Substitutions in a minibinder against a putative restriction and modification specificity protein

Target, from Lactobacillales (possibly one domain of the protein): MFQISNTKSFNKDRLTRVNEEKYPYVTRTSINNGVWGYTGFVNSENINSAKTFSLGLLQMDFFYQKEAWYAGQFVRKIIPKFEINDILALYFSGILNKQKSLLLSVLVREVDDTFNNIEINLPVYNTGNIAFDYMEAYIKELEAERIKALETYLQATGLNSYVLSDEERQLVESFRKNGGGD

Starting minibinder, 68 residues: MREQFLKIFKRFAKEKDRMTRQEVFNKIAEIMSLIERFRDSGIIDEDEFRRQVALNLMIEVAYLKSLQ

This is the structural model for those sequences.
Amino acid sequence: MFQISNTKSFNKDRLTRVNEEKYPYVTRTSINNGVWGYTGFVNSENINSAKTFSLGLLQMDFFYQKEAWYAGQFVRKIIPKFEINDILALYFSGILNKQKSLLLSVLVREVDDTFNNIEINLPVYNTGNIAFDYMEAYIKELEAERIKALETYLQATGLNSYVLSDEERQLVESFRKNGGGD
Amino acid sequence: MREQFLKIFKRFAKEKDRMTRQEVFNKIAEIMSLIERFRDSGIIDEDEFRRQVALNLMIEVAYLKSLQ
Repeated sequence: MFQISNTKSFNKDRLTRVNEEKYPYVTRTSINNGVWGYTGFVNSENINSAKTFSLGLLQMDFFYQKEAWYAGQFVRKIIPKFEINDILALYFSGILNKQKSLLLSVLVREVDDTFNNIEINLPVYNTGNIAFDYMEAYIKELEAERIKALETYLQATGLNSYVLSDEERQLVESFRKNGGGD
Repeated sequence: MREQFLKIFKRFAKEKDRMTRQEVFNKIAEIMSLIERFRDSGIIDEDEFRRQVALNLMIEVAYLKSLQ
């Protein structure tokens, strides 16, 4: 399902503001999706492909990197062997991060072999093919249930009755892409 | 303090388009924790607390609906 690989890391003193600062610089931190900061283009040799996971080797946290990214020291690249999207990434983030205790239990030099031997249970069709659309539907169902729970809570507490300022209303609307272009 | 929260939400709105689903949900939870901490420490009163909670939850609903 996934390939683990070294990154061609570099120290943050090579970060640049030349061009837009659009590339995440990913380190071992457990916060902010592993992202220490953003950098402009540094080079093509050290860049890691979009739609991969980072794994920080001290905390063993997996973070999905939607964009191409650069790495600090002690960060592995986890490459899906299938076409991944933002929904599947949420599903697999749960599965991968459940492995944290196991990966913390071994020496750092054993992490790659340990990861490669992990067995995970996935939904499959009767054909034996992995049921990716079932996984996507599962995530969407959880999100729909969350909407219902939130709207019920807002109504029950009266919180939905606050009169929003024009700024606040525009702010809320900006999160609703399909509801009306911002 | 109201201006500080508005500044936080505006920065979130600017950054959301390059965030994954997980990052957006994590930010919503982070902001909720901040609101609770400010209420618990007395920095904001109950009315301001309720207003910021409502805004943060309305943002979550709006974002979730955009995904449907």

The site was largely helical. Binder helix 3 lay along target I147, L150, L154, L159 and V172, and helix 1 covered target L171 and F175. The start of helix 2 met target D86, L90 and E143, and the loop before it met target Y64 and K66. All structures and binding outcomes here were computed, and none was measured.

The first mutant, E60→L/S66→G/Q68→M, came with a large predicted loss of binding relative to the starting design. In helix 3, L60 kept contact with target L150 but gave up the salt bridge to target R146, and G66 only grazed target R176. Terminal M68 retained the glutamine's contacts. Binder R21 also lost its bonds to target D86. The missing charge pairs and glycine's weak helix propensity were plausible causes.

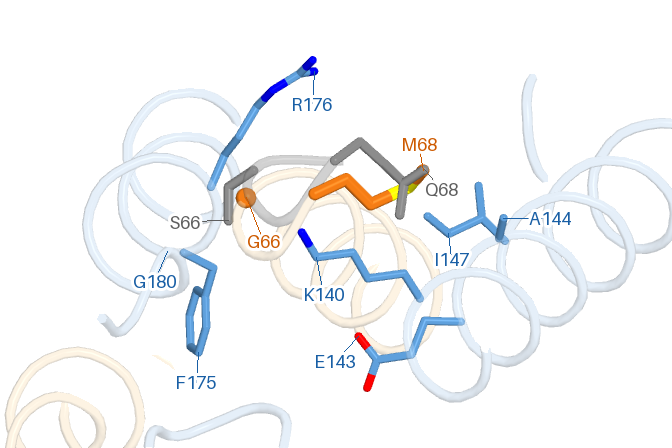
Q68→M and S66→G near target A144, I147 and R176, with old side chains gray, new ones orange and target residues blue. Dashes in these pictures mark polar contacts in a single prediction; some don't hold up in repeat predictions, and the text doesn't count them.

Given F25→Y/R50→K/A54→W, the binder was expected to roughly equal the starting design. Y25 in helix 2 hydrogen-bonded to target E143. In helix 3, W54 reached target V163 and L164 and bonded to the backbone of target L159, while K50 lost the arginine's hydrogen bond to the target T157 backbone. Gains and losses may have cancelled.

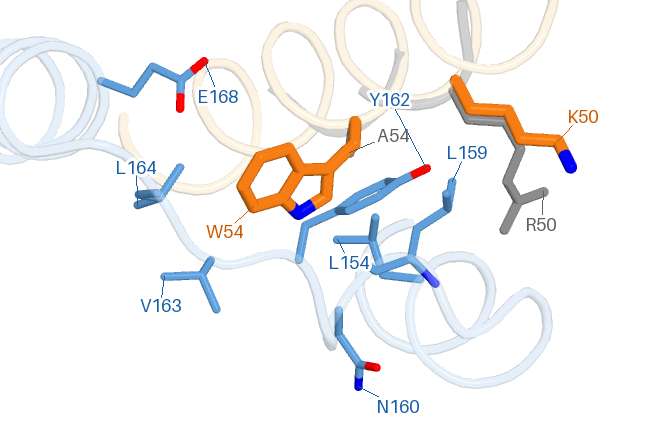
A54→W and R50→K beside target L159, Y162, V163 and L164.

Following R18→H/Q22→H/I59→F, the binder was predicted to hold the target less tightly. H18 in helix 1 left target Y38, and H22 in helix 2 scarcely reached target L90. F59 kept the isoleucine's partners, but binder F9 and Y63 lost target L171 and F175, respectively, suggesting that the ring crowded its neighbors.

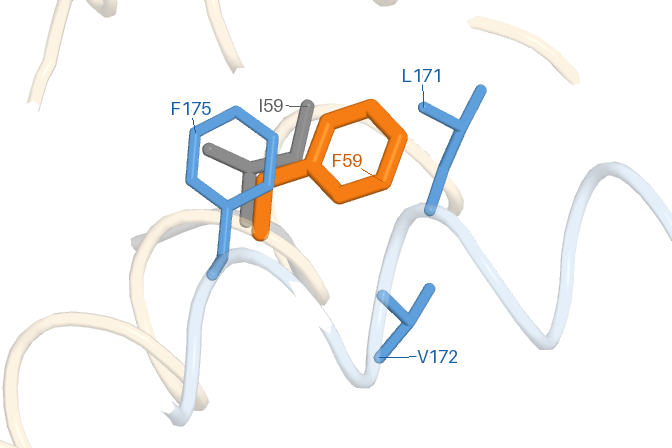
I59→F with target L171, V172 and F175.

The mutant F9→K/M19→W/Q68→K was about neutral for modelled affinity. K9 in helix 1 still lay against target L171, presumably through its aliphatic stem. W19 in the loop gained hydrogen bonds to target Y38 and, through its backbone, target K66, while K68 left target A144 and I147. The starting design remained the best so far.

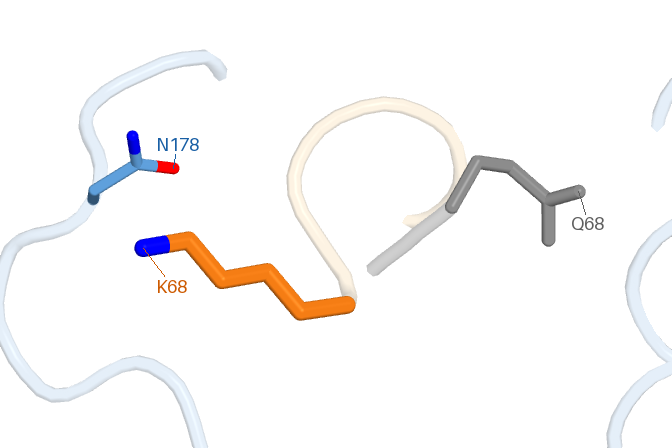
Q68→K with target N178, the old binder laid onto the new pose.

As a result of K16→T/T20→E/V53→H, predicted affinity decreased. T16 in helix 1 was too short to keep the hydrogen bond to the target S174 backbone. E20 brought negative charge close to target D86, which binder R21 released, so repulsion may have contributed. A new bond from H53 in helix 3 to target Y153 evidently did not compensate.

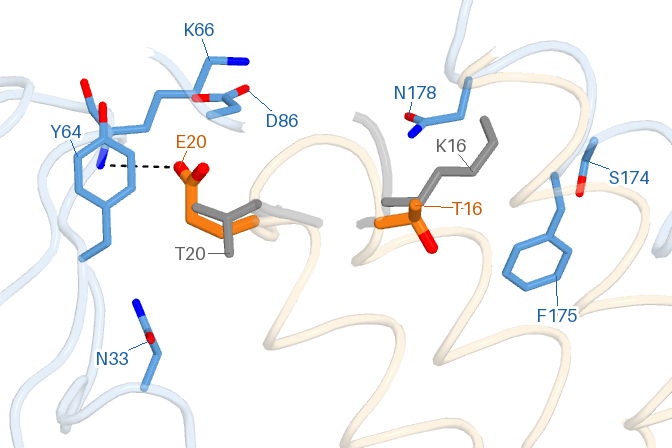
T20→E and K16→T with target Y64, K66, D86, S174 and F175.

For T20→S/M58→K, the computed consequence was a gain in binding, and this mutant became the best design so far. S20 kept the loop's contacts with target Y64 and K66. K58 in helix 3 stayed against target L164 but dropped the methionine's contacts with target N160 and V172. These contacts did not explain the gain, although later models showed K58 bonding to the target Y162 backbone, a natural partner for its amine.

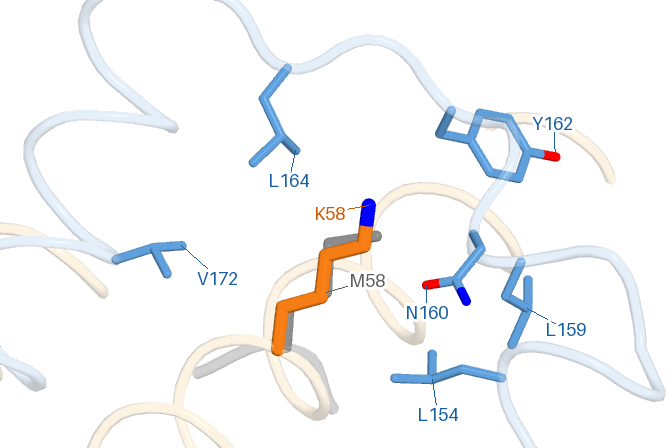
M58→K among target N160, Y162, L164 and V172.

With M1→G/E23→Q/F25→Y added, the binder was expected to surpass the best design so far, and all three substitutions were carried forward. Where F25 had only brushed the target, Y25 rested against target L90 and E143 and hydrogen-bonded to the latter. Q23 kept target N33, G1 made no steady contact, and binder R18 gained target K22 and E67. The hydroxyl was an appealing explanation, but F25→Y had also appeared in a neutral mutant and was never tested alone.

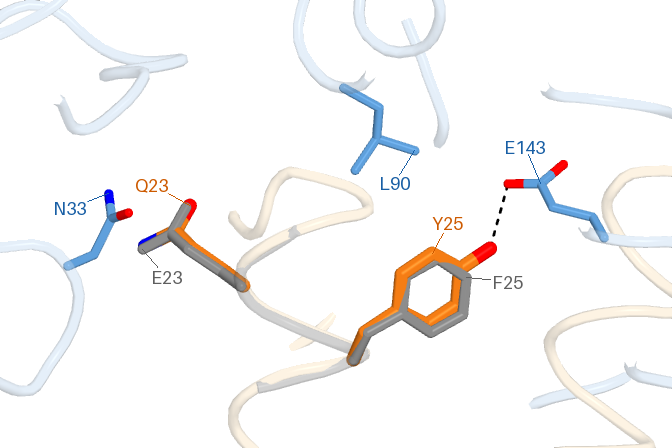
F25→Y and E23→Q with target N33, L90 and E143.

After K16→R/D17→I/K65→P, the binder was predicted to bind far less tightly, and no reliable complex emerged. K65 had lain against target I147 and paired with target E151. Proline would remove that charge and probably distort helix 3, making it the likeliest cause, though the helix 1 substitutions could not be excluded.

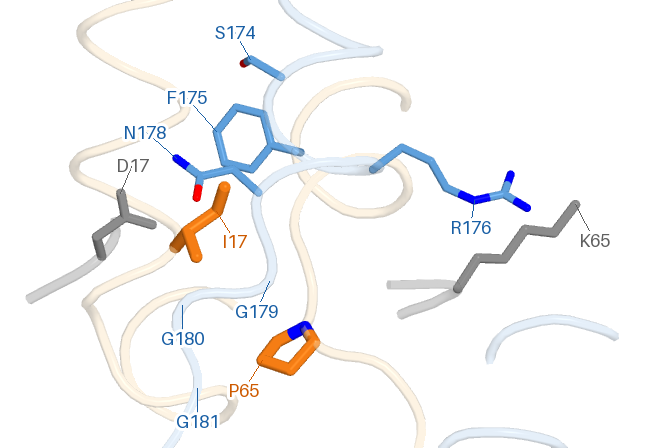
K65→P and D17→I near target S174, F175, R176 and N178, the mutant laid onto the earlier design's pose.

Y25→E/L55→Y/A62→D sharply reduced modelled affinity and left the binder's placement uncertain. E25 would face the like charge of target E143, and D62 would put a carboxylate where alanine had nestled against target V172 and F175. Y55 added bulk to helix 3 beside target E168. Any of these could have been responsible.

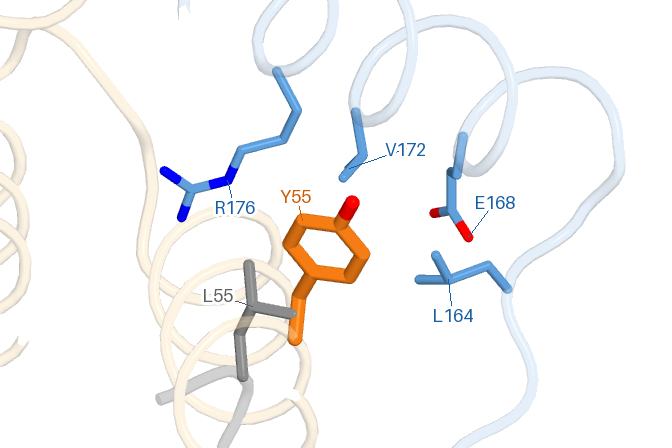
L55→Y with target L164, E168, V172 and R176.

As a result of D17→G/K58→E/L64→V, computed affinity fell. E58 lost target L164 and the bond to the target Y162 backbone, consistent with a carboxylate being unable to donate to a carbonyl. The shorter V64 lost target R146. G17 may have loosened the end of helix 1, since neighboring R18 released target K22 and its salt bridge to target E67.

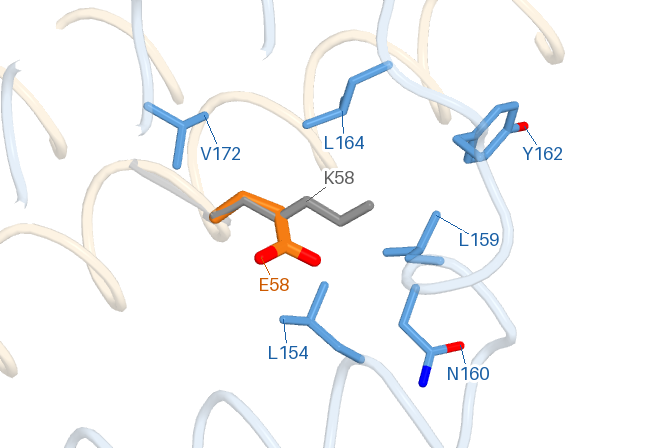
K58→E among target L154, N160, Y162, L164 and V172.

S20→I/Q22→F/V61→S brought a large predicted loss, with no dependable binding arrangement. I20 and F22 put larger hydrophobic groups at positions facing target Y64, K66 and L90, while S61 in helix 3 replaced a nonpolar contact to target L150 with a hydroxyl. Crowding and poorer hydrophobic burial were both possible.

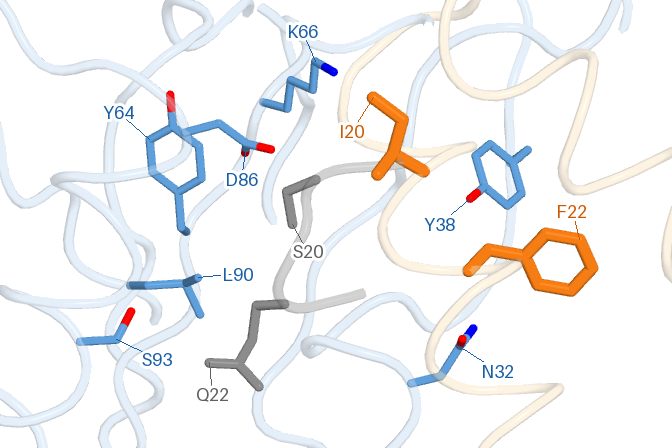
S20→I and Q22→F near target Y64, K66, D86 and L90, the mutant laid onto the earlier design's pose.

Given K10→L/A54→T, the binder was expected to roughly match the best design so far. L10 in helix 1 gave up the salt bridge to target E167, and T54 touched target Y162 as well as L159. Binder K58 traded its backbone hydrogen bond for contact with target V172. Neither lost bond appeared indispensable.

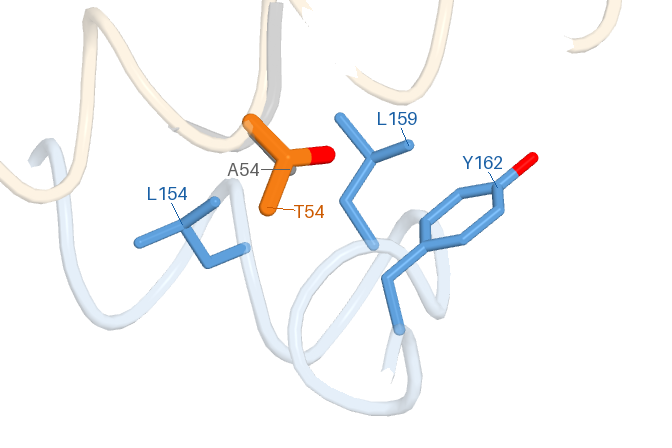
A54→T with target L154, L159 and Y162.

Following Q22→E/A29→D, the binder was predicted to bind about as tightly as before. E22 kept target L90 and added a hydrogen bond to target S93, though binder R21 lost target L90. Position 29 in helix 2 had no steady target contact either way, which probably let it accept a charge.

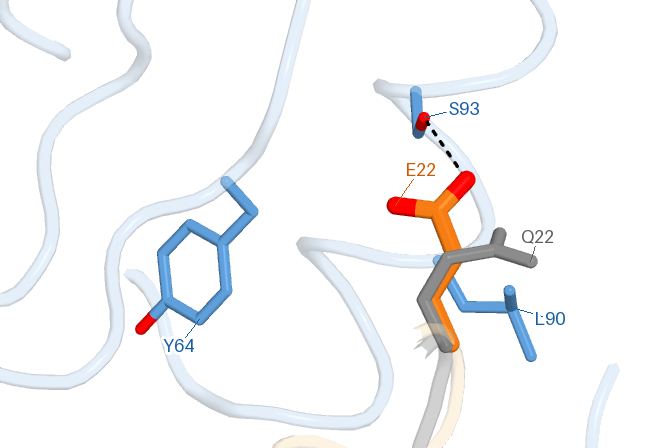
Q22→E with target Y64, L90 and S93.

The mutant S20→R/R21→V/Y25→N strongly reduced modelled affinity. R21 in helix 2 had touched target D86, I87 and L90 and formed a salt bridge with target E143, whereas V21 kept only L90. N25 lost the target altogether. R20 gained a bond to target N33 but left target K66. Stripping both partners from target E143 probably accounted for much of the loss.

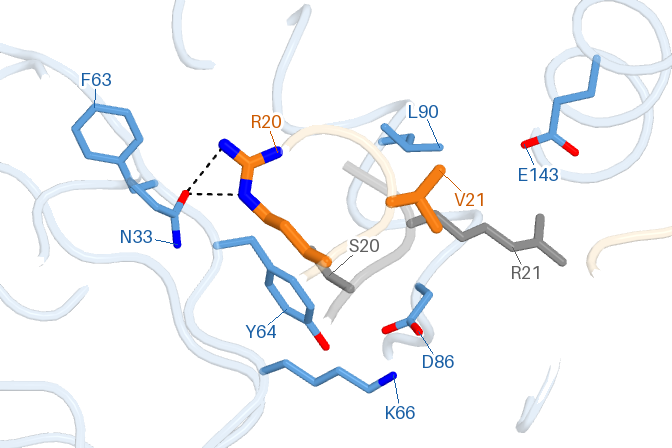
R21→V and S20→R with target N33, Y64, D86, L90 and E143.

With D17→K/F49→Y/V61→I, predicted affinity held about level. I61 preserved the nonpolar contact with target L150 and reached target E151. Neither K17 nor Y49 in helix 3 engaged the target steadily, and binder K16 lost its bond to target S174 without apparent net cost.

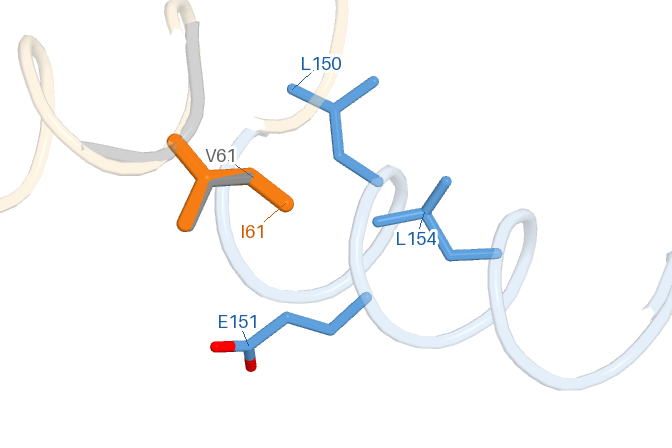
V61→I with target L150, E151 and L154.

For R21→K/L64→M, the computed consequence was weaker binding. K21 kept the salt bridge to target E143 but lost the backbone hydrogen bond to target D86, and binder Y25 fitted less closely against E143. M64 retained the leucine's partners. This suggested that arginine's shape mattered beyond its charge, although it was not tested separately.

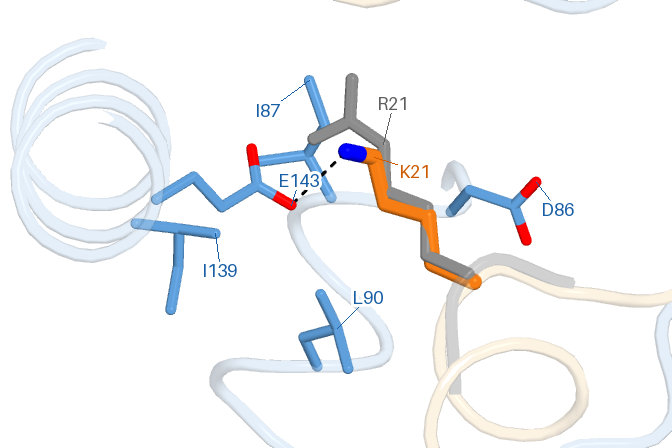
R21→K with target D86, I87, L90 and E143.

Given F12→L/D17→E, the binder was expected to perform about as well as the best design so far. L12 in helix 1 still covered target F175, so an aromatic ring seemed unnecessary there. E17, like the aspartate, only skimmed target K66.

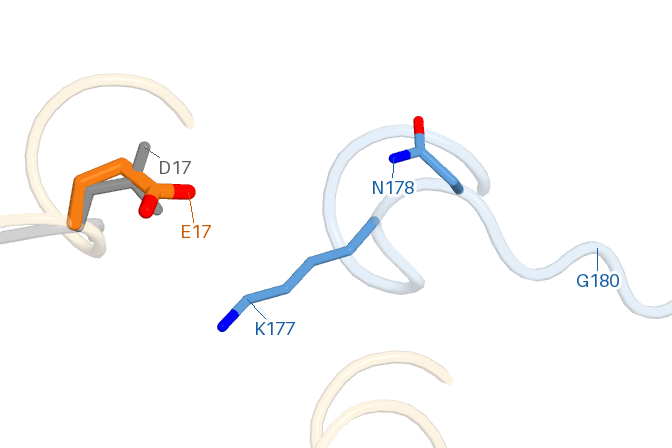
D17→E with target K177, N178 and G180.

The best design overall carried M1→G/T20→S/E23→Q/F25→Y/M58→K. It was predicted to bind far better than the start, with a confidently modelled interface.

Final sequence: GREQFLKIFKRFAKEKDRMSRQQVYNKIAEIMSLIERFRDSGIIDEDEFRRQVALNLKIEVAYLKSLQ

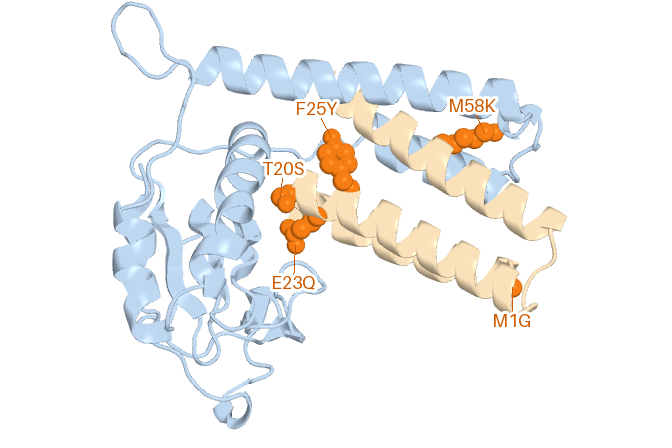
The final complex, target pale blue and binder pale orange, with side chains that differ from the start as orange spheres.

Taken together, the predictions favored arginine at binder position 21 and tyrosine at 25, both engaging target L90 and E143, with a small serine at 20 and R18 reaching target Y38 and E67. Along helix 3 they favored lysine at 58 and a nonpolar face: I59 and a small A62 against target V172 and F175, valine or isoleucine at 61 against target L150, and L64 against target I147. Binder E60 and K65 flanked that face, pairing with target R146 and E151. Helix 1 covered target F175 with either phenylalanine or leucine at 12, and binder positions 10, 29, 49 and 54 tolerated the substitutions tried.

The predictions disfavored mutants with acidic residues at binder positions 20, 25, 58 or 62, bulk at 20 or 59, replacement of R21, serine at 61, or proline or glycine late in helix 3. Because every mutant combined substitutions, these preferences remained inferences about the individual positions.